Nanobody replacements against profilin

Target, profilin: MSWQSYVDNLMADGSCQDSAIVGYTDAKYVWAAHAGGTFSNITPQEIDVLIGKDRTSFFTNGMALGSKKCSVIRDSLHNEGDWTMDIRTKSQGGEPTYNITVGKAGKALVLVMGKEGVHGGQLNKKAFTMAEYLRKSGS

Starting nanobody, numbered sequentially along the chain: QVQLVESGGGLVQPRGSLRLSCAASGFTFSDFYMSWYRQAPGKEREMVSTITDDGSRTNYSDSVKGRFTISRDNAKNTVYLHMNSLKPEDTAVYYCNALAPSGSPWGQGTQVTVSS

Here is the predicted structure of the unmutated complex.
């Protein structure tokens, strides 16, 4: 499955615990995700929040990805030249928080979640670079 | 039509070195990320290294980090895998592949055998 190869590429260096390629236009659902990870459960409603025109409410209200509650740290998803959004999972019961970056391509979103202690900047570069690659190939 | 031809494999002693090559044709090579995979007998094919289209970033699996180096020459439509400090567990057929939405066909691969 060709989209799974993109997920495999994102997972290859061991920095991520989860990754996914998610459609946000006509095919608005998860195209491929790391098996057993949170991102495989992302819903169309959650995608709508990610790509929506309202770029302010989620800073106050948070959001969910695969039902996992998250805080939005930085949003440039619709900003030309950046097209990234940085997110962090919320801790419940003292569990670690994990950094997430969303990168926007033409038809798809690239999502990565770091392992414990992986910096947001590292994840941002990974998501940005893969999203740029998808844009060049028409996705 | 897309073709990927791997070469450079052989029989090598532990701690030895090999340089694999993958010649690509039938597509605009410089537009695509390339990866090396390997498949040992009875095992699934696994990705061991990746390189971006312009060669600016590389990634390695934990099992090969520090021993293998991926590189590319876009003028020659070729991706390489320099393998150092080879171990018996590196024995496999090695394949290259392009990262594309519809996929890329697999070549025949090149056999690497590391024997004591």
């Amino acid at each position: 499955m060709s989209w799974q190869s993109y997920v495999d590429n994102l997972m290859a260096d061991g920095s991520c615990q989860d990754s996914a390629i998610v459609g946000y236009t006509d095919a608005k659902y998860v195209w491929a995700a790391h098996a057993g990870g949170t991102f495989s459960n992302i819903t169309p409603q959650e995608i709508d929040v990610l790509i929506g025109k309202d770029r302010t409410s989620f800073f106050t209200n948070g959001m969910a990805l695969g039902s996992k509650k998250c805080s939005v740290i930085r949003d440039s998803l619709h900003n030309e030249g950046d097209w990234t959004m940085d997110i962090r999972t919320k801790s419940q019961g003292g569990e670690p928080t994990y950094n997430i970056t969303v990168g926007k391509a033409g038809k798809a979103l690239v999502l990565v979640m770091g392992k414990e202690g992986v910096h947001g900047g590292q994840l941002n570069k990974k998501a940005f670079t893969m999203a740029e690659y998808l844009r060049k190939s028409g996705s | 039509q897309v073709q990927l031809v791997e070469s450079g494999g052989g029989l090598v002693q532990p701690r030895g070195s090999l340089r694999l090559s993958c010649a690509a044709s039938g597509f605009t090579f410089s537009d695509f990320y390339m990866s090396w995979y390997r498949q040992a007998p009875g095992k699934e094919r696994e990705m061991v290294s990746t390189i971006t289209d312009d060669g600016s970033r590389t990634n390695y699996s934990d099992s090969v980090k520090g021993r293998f180096t991926i590189s590319r020459d876009n003028a020659k439509n070729t991706v390489y895998l320099h393998m150092n400090s080879l171990k018996p567990e590196d024995t496999a057929v090695y394949y290259c592949n392009a990262l594309a939405p519809s996929g890329s066909p697999w070549g025949q691969g090149t056999q690497v055998t590391v024997s004591s």

The structures and binding effects described here, however plausible, are computed rather than measured.

How do the nanobody's CDR3 replacements L99→Y, A100→F and P101→L affect complex formation?

Result: It is predicted to be strongly disfavoured, with no reliable binding pose. In the starting design, L99 nestles among profilin's S5, Y6, N9, M130 and Y133, while P101 rests against profilin's W3 and Y6. Larger side chains may overcrowd this patch. The starting design remains the parent sequence.

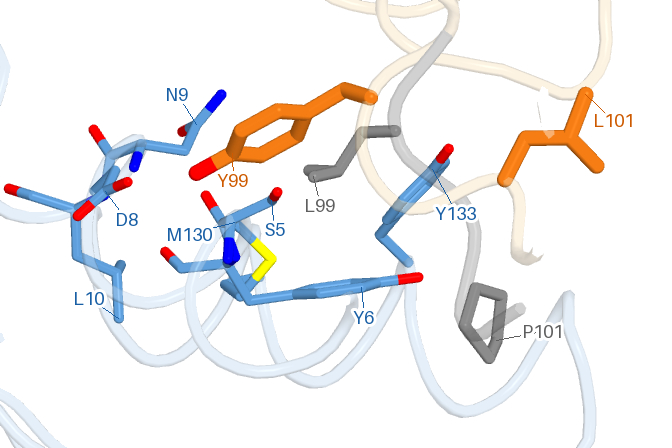
L99→Y and P101→L overlaid on the parent pose near profilin's Y6, M130 and Y133, with old side chains gray, new ones orange and target residues blue. The close-ups each come from a single predicted structure, whose polar contacts are dashed; the description keeps to bonds found in a majority of the models.

Will L99→A, P101→E and G103→V let the binder engage profilin more strongly?

Result: No, far less strongly, by prediction, and no dependable pose emerges. Alanine offers little of leucine's nonpolar surface, and glutamate puts a charge where proline met aromatic rings. Either could hurt, so the parent sequence stays.

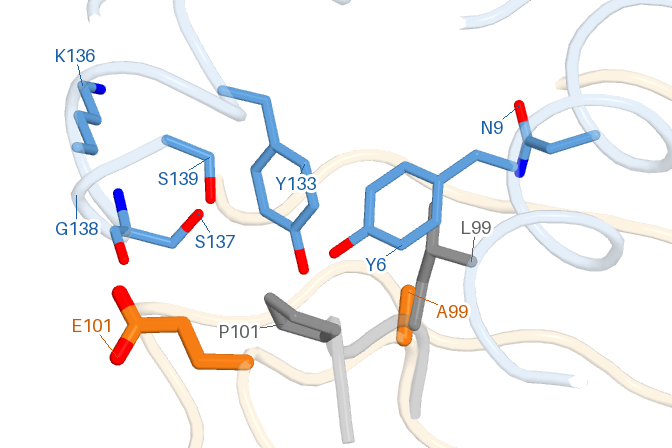
P101→E and L99→A overlaid on the parent pose near profilin's Y6, N9 and Y133.

Do Y33→L, S35→T and S102→A raise binding?

Result: They don't; predicted binding falls sharply, leaving the pose uncertain. In CDR1, the binder's Y33 lies against profilin's Y133 and shares a backbone hydrogen bond with it, whereas S35 and S102 only graze the target. Losing the ring is a plausible cause, though it is not isolated.

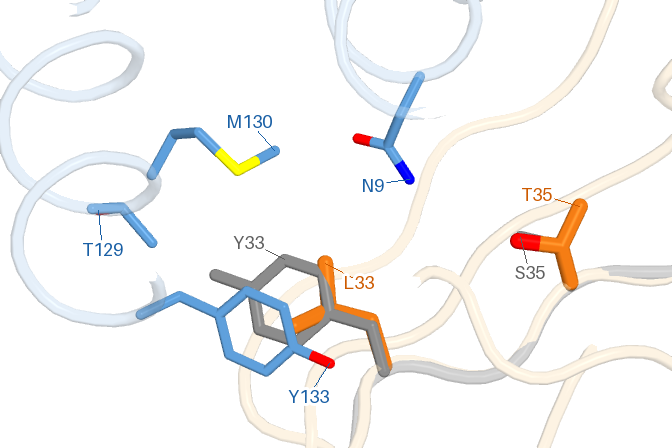
Y33→L and S35→T overlaid on the parent pose near profilin's N9 and Y133.

Does the variant with F32→Y, Y33→F and S102→F hold on more tightly?

Result: Seemingly not; its predicted grip loosens. F33 keeps the Y133 contacts and adds profilin's T129, while Y32 stays peripheral. However, F102 finds no stable partner, and neighbouring P101 loses both its W3 contact and its backbone hydrogen bond to profilin's S2. The bulky F102 may unsettle CDR3.

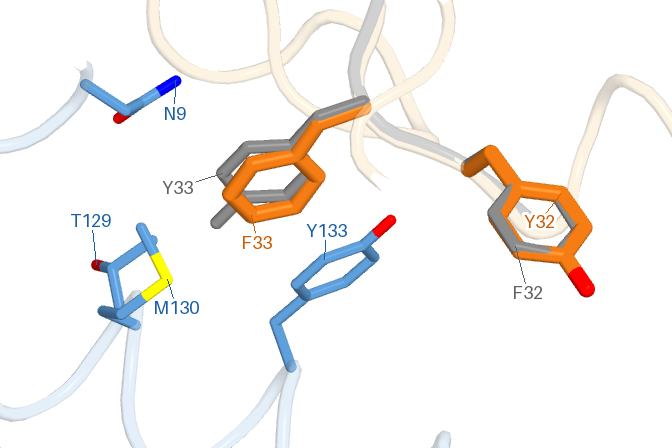
Y33→F and F32→Y near profilin's T129, M130 and Y133.

What is the outcome of D53→N, L99→F and S102→R for complex formation?

Result: It is predicted to be heavily disfavoured, and the binder cannot be placed reliably. Asparagine lacks the charge behind the salt bridge from D53, in CDR2, to profilin's K136. Phenylalanine may also fit poorly in the space that holds L99.

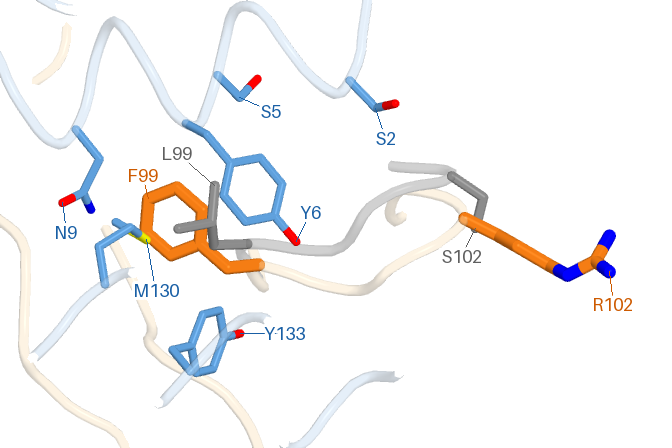
L99→F and S102→R overlaid on the parent pose near profilin's S2, Y6 and Y133.

Will S35→T, T50→E and N59→S strengthen engagement with the target?

Result: No, the modelled engagement is much weaker, without a trustworthy pose. In CDR2, T50 sits against profilin's N9 and N59 against its D13. Glutamate brings length and charge near that acidic stretch, and serine may be too short to reach D13.

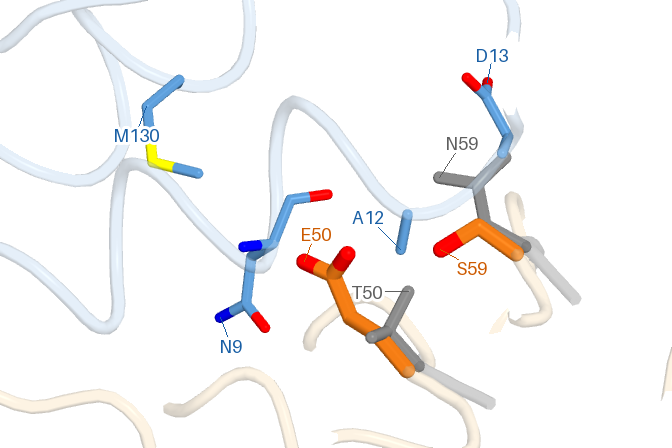
T50→E and N59→S near profilin's N9, A12 and D13.

Do D31→N, Y33→F and R57→K increase binding?

Result: They do, according to the prediction, and this variant becomes the parent sequence. F33 again adds T129 to its Y133 contacts, so the tyrosine hydroxyl looks dispensable. In CDR2, K57 keeps arginine's hydrogen bond to T129 but no longer lies against profilin's K125, perhaps easing repulsion between positive charges. N31 only brushes Y133, and D53 now has just a faint contact with K136. No single replacement can take the credit.

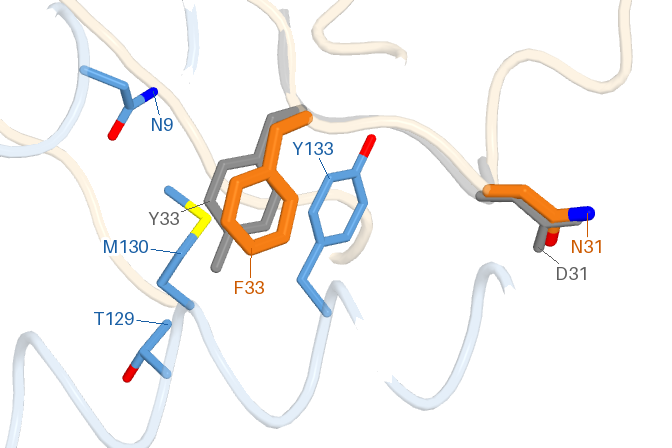
Y33→F and D31→N near profilin's T129, M130 and Y133.

Does the variant with D53→T, P101→A and S102→G grip profilin more tightly?

Result: Seemingly not; its computed grip is far looser and its pose unresolved. Replacing proline and introducing glycine probably makes CDR3 floppier where it meets profilin's S2, W3 and Y6. Threonine also removes the negative charge near K136.

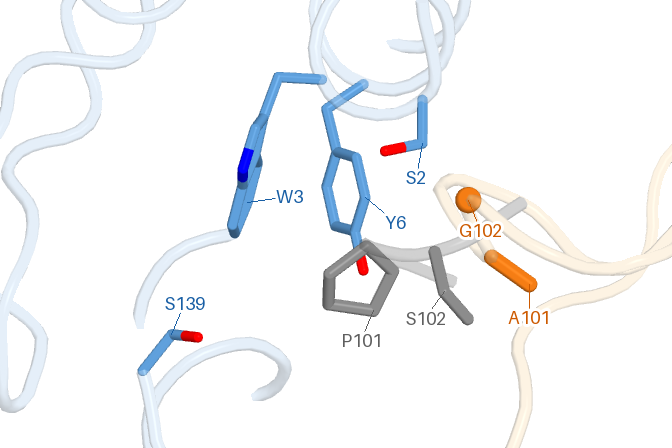
P101→A and S102→G overlaid on the parent pose near profilin's S2, W3 and Y6.

How does complex formation respond to N31→W, L99→A and S102→L?

Result: It is predicted to suffer greatly, with no credible pose. Positions 31 and 102 gain bulk at the margins, while position 99 loses it at the centre. As in the second step, alanine probably leaves a gap between profilin's Y6, M130 and Y133.

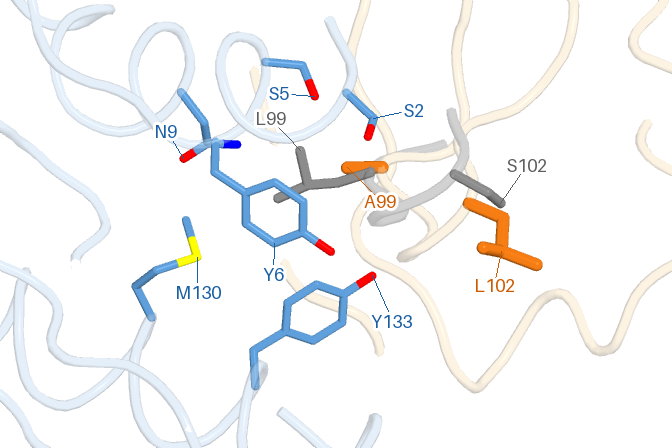
L99→A and S102→L overlaid on the parent pose near profilin's S2, Y6 and M130.

Will F32→Y, A100→N and G103→R let the binder engage more strongly?

Result: No, far less strongly in the model, which finds no firm pose. All three original residues hardly touch profilin, so their contacts do not explain the loss. The small A100 and G103 may help CDR3 adopt its shape.

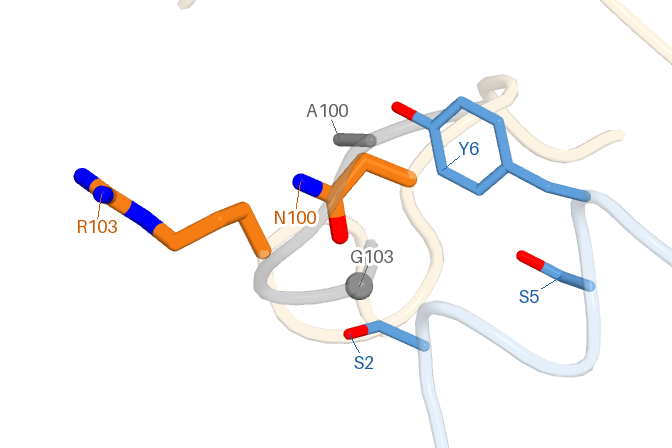
A100→N and G103→R overlaid on the parent pose near profilin's S2, S5 and Y6.

Is binding raised by F32→R, T50→R and D53→N?

Result: It isn't; predicted binding drops steeply and the pose is unreliable. A long arginine may not fit where T50 meets N9. All three replacements also make the binder more positive, which could suit a helix bearing K125, K126 and K136 poorly.

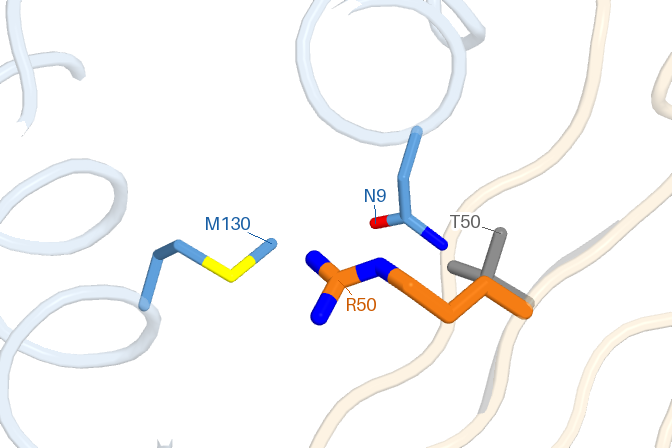
T50→R near profilin's N9 and M130.

Does the variant with F32→W, T50→I and L99→G hold the target more tightly?

Result: Seemingly not; its predicted hold is much weaker, with no convincing pose. Glycine removes the entire side chain at the well-enclosed position 99, and isoleucine puts a purely nonpolar group beside profilin's polar N9. Tryptophan adds bulk at the edge.

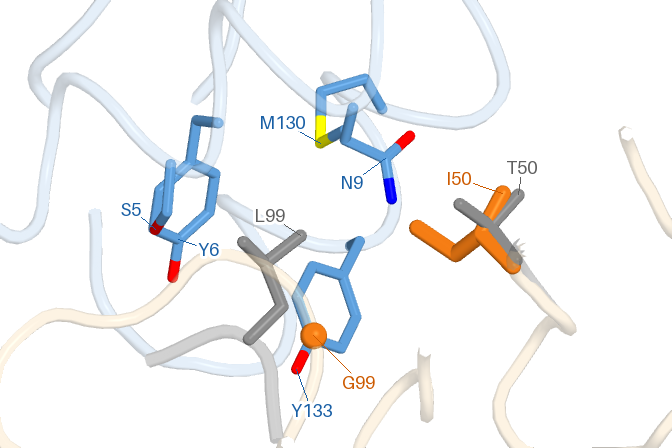
L99→G and T50→I overlaid on the parent pose near profilin's Y6, N9 and Y133.

What do T50→L, L99→V and S102→T do to complex formation?

Result: It is predicted to be strongly disfavoured, and no pose can be trusted. Valine is nonpolar like leucine, but shorter and branched nearer the backbone, so it may not fill the same space. Leucine at 50 also gives up a hydroxyl near N9.

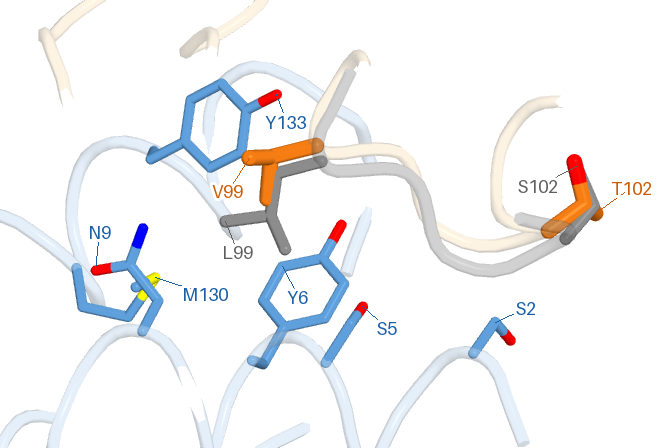
L99→V and S102→T overlaid on the parent pose near profilin's S2, Y6 and M130.

Will N31→S, F32→Y and K57→R make the binder engage profilin more strongly?

Result: Yes, more strongly by prediction, and this becomes the parent sequence. S31 and Y32 only skim Y133, but neighbouring F33 gains contact with profilin's M130, and D53 again forms its salt bridge with K136. R57 trades lysine's hydrogen bond for packing against K125 and T129. The added packing may outweigh the like charge of K125, so repulsion there seems tolerable.

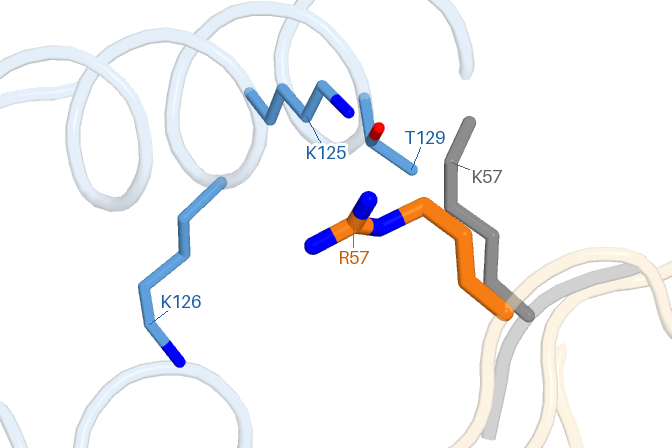
K57→R near profilin's K125, K126 and T129.

Do D53→S, R57→Y and A100→H raise binding?

Result: They don't; they lower predicted binding greatly. S53 loses the K136 salt bridge, Y57 keeps K125 but loses T129, and F33 slips off M130. H100 stays marginal. A new hydrogen bond from T50 to N9 and added packing of the binder's K65 against D13 apparently cannot compensate.

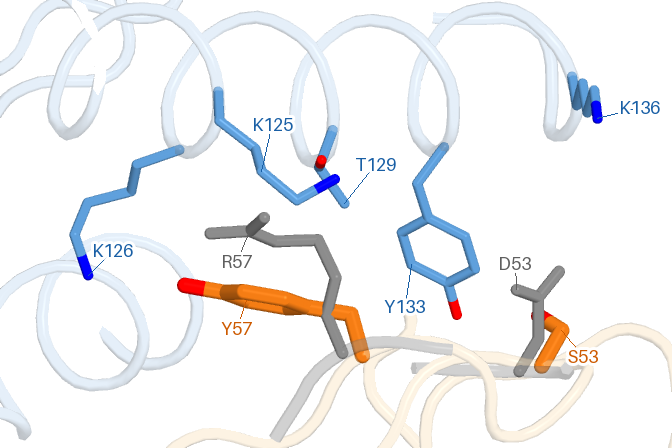
R57→Y and D53→S near profilin's K125, T129 and K136.

Does the variant with D53→S, A100→G and P101→L hold on more tightly?

Result: Seemingly not; its modelled grip is far weaker and its pose undetermined. Serine cannot supply the charge that pairs with K136. Glycine and leucine may together loosen the CDR3 turn that meets W3 and Y6.

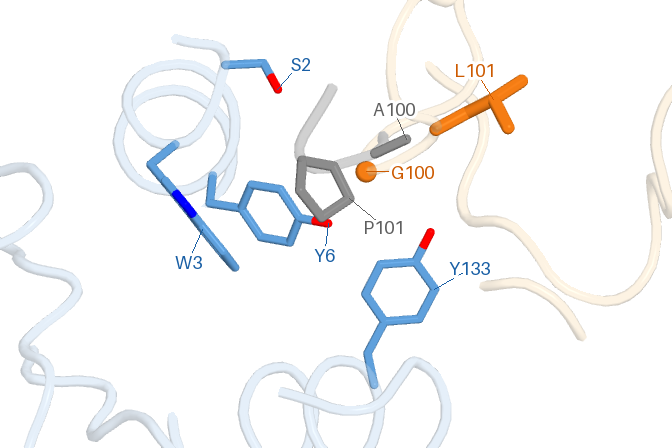
P101→L and A100→G overlaid on the parent pose near profilin's S2, W3 and Y6.

How do Y32→N, T50→V and P101→Y affect complex formation?

Result: It is predicted to be heavily disfavoured, with no secure pose. Valine matches threonine's shape but lacks its hydroxyl near N9, tyrosine lacks proline's compact rigidity, and asparagine removes the ring beside F33. Their effects cannot be separated, and the parent sequence stands.

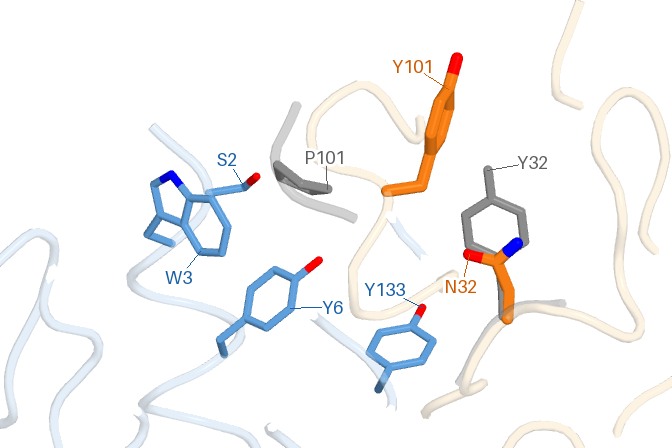
P101→Y and Y32→N overlaid on the parent pose near profilin's W3, Y6 and Y133.

The best design comes from step 14 and differs from the start by D31→S, F32→Y and Y33→F. It is predicted to bind far better than the start, with a confidently modelled interface.

Final sequence: QVQLVESGGGLVQPRGSLRLSCAASGFTFSSYFMSWYRQAPGKEREMVSTITDDGSRTNYSDSVKGRFTISRDNAKNTVYLHMNSLKPEDTAVYYCNALAPSGSPWGQGTQVTVSS

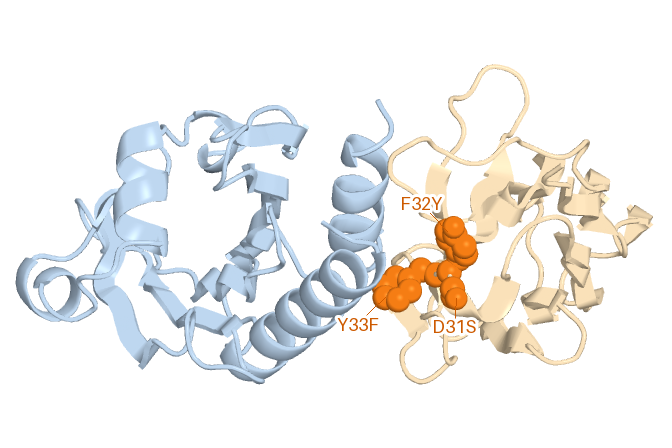
The final complex, with profilin pale blue, the binder pale orange and side chains that differ from the start as orange spheres.

What does profilin want from a binder? The predictions favour leucine at 99, between the target's Y6, N9, M130 and Y133, and proline at 101, against W3 and Y6. They favour an aromatic ring at 33, with phenylalanine reaching T129, M130 and Y133, and an acidic residue at 53 facing K136. Arginine or lysine at 57 meets T129, and a small, polar threonine at 50 meets N9. The binder's N59 and framework residues M47 and K65 cover the stretch from profilin's D8 to D13.

The predictions argue against enlarging or shrinking L99, replacing T50, D53 or P101, and adding bulk at 100, 102 or 103. Positions 31 and 32 appear to tolerate modest changes. Because every step combines replacements, these preferences for individual positions remain inferences.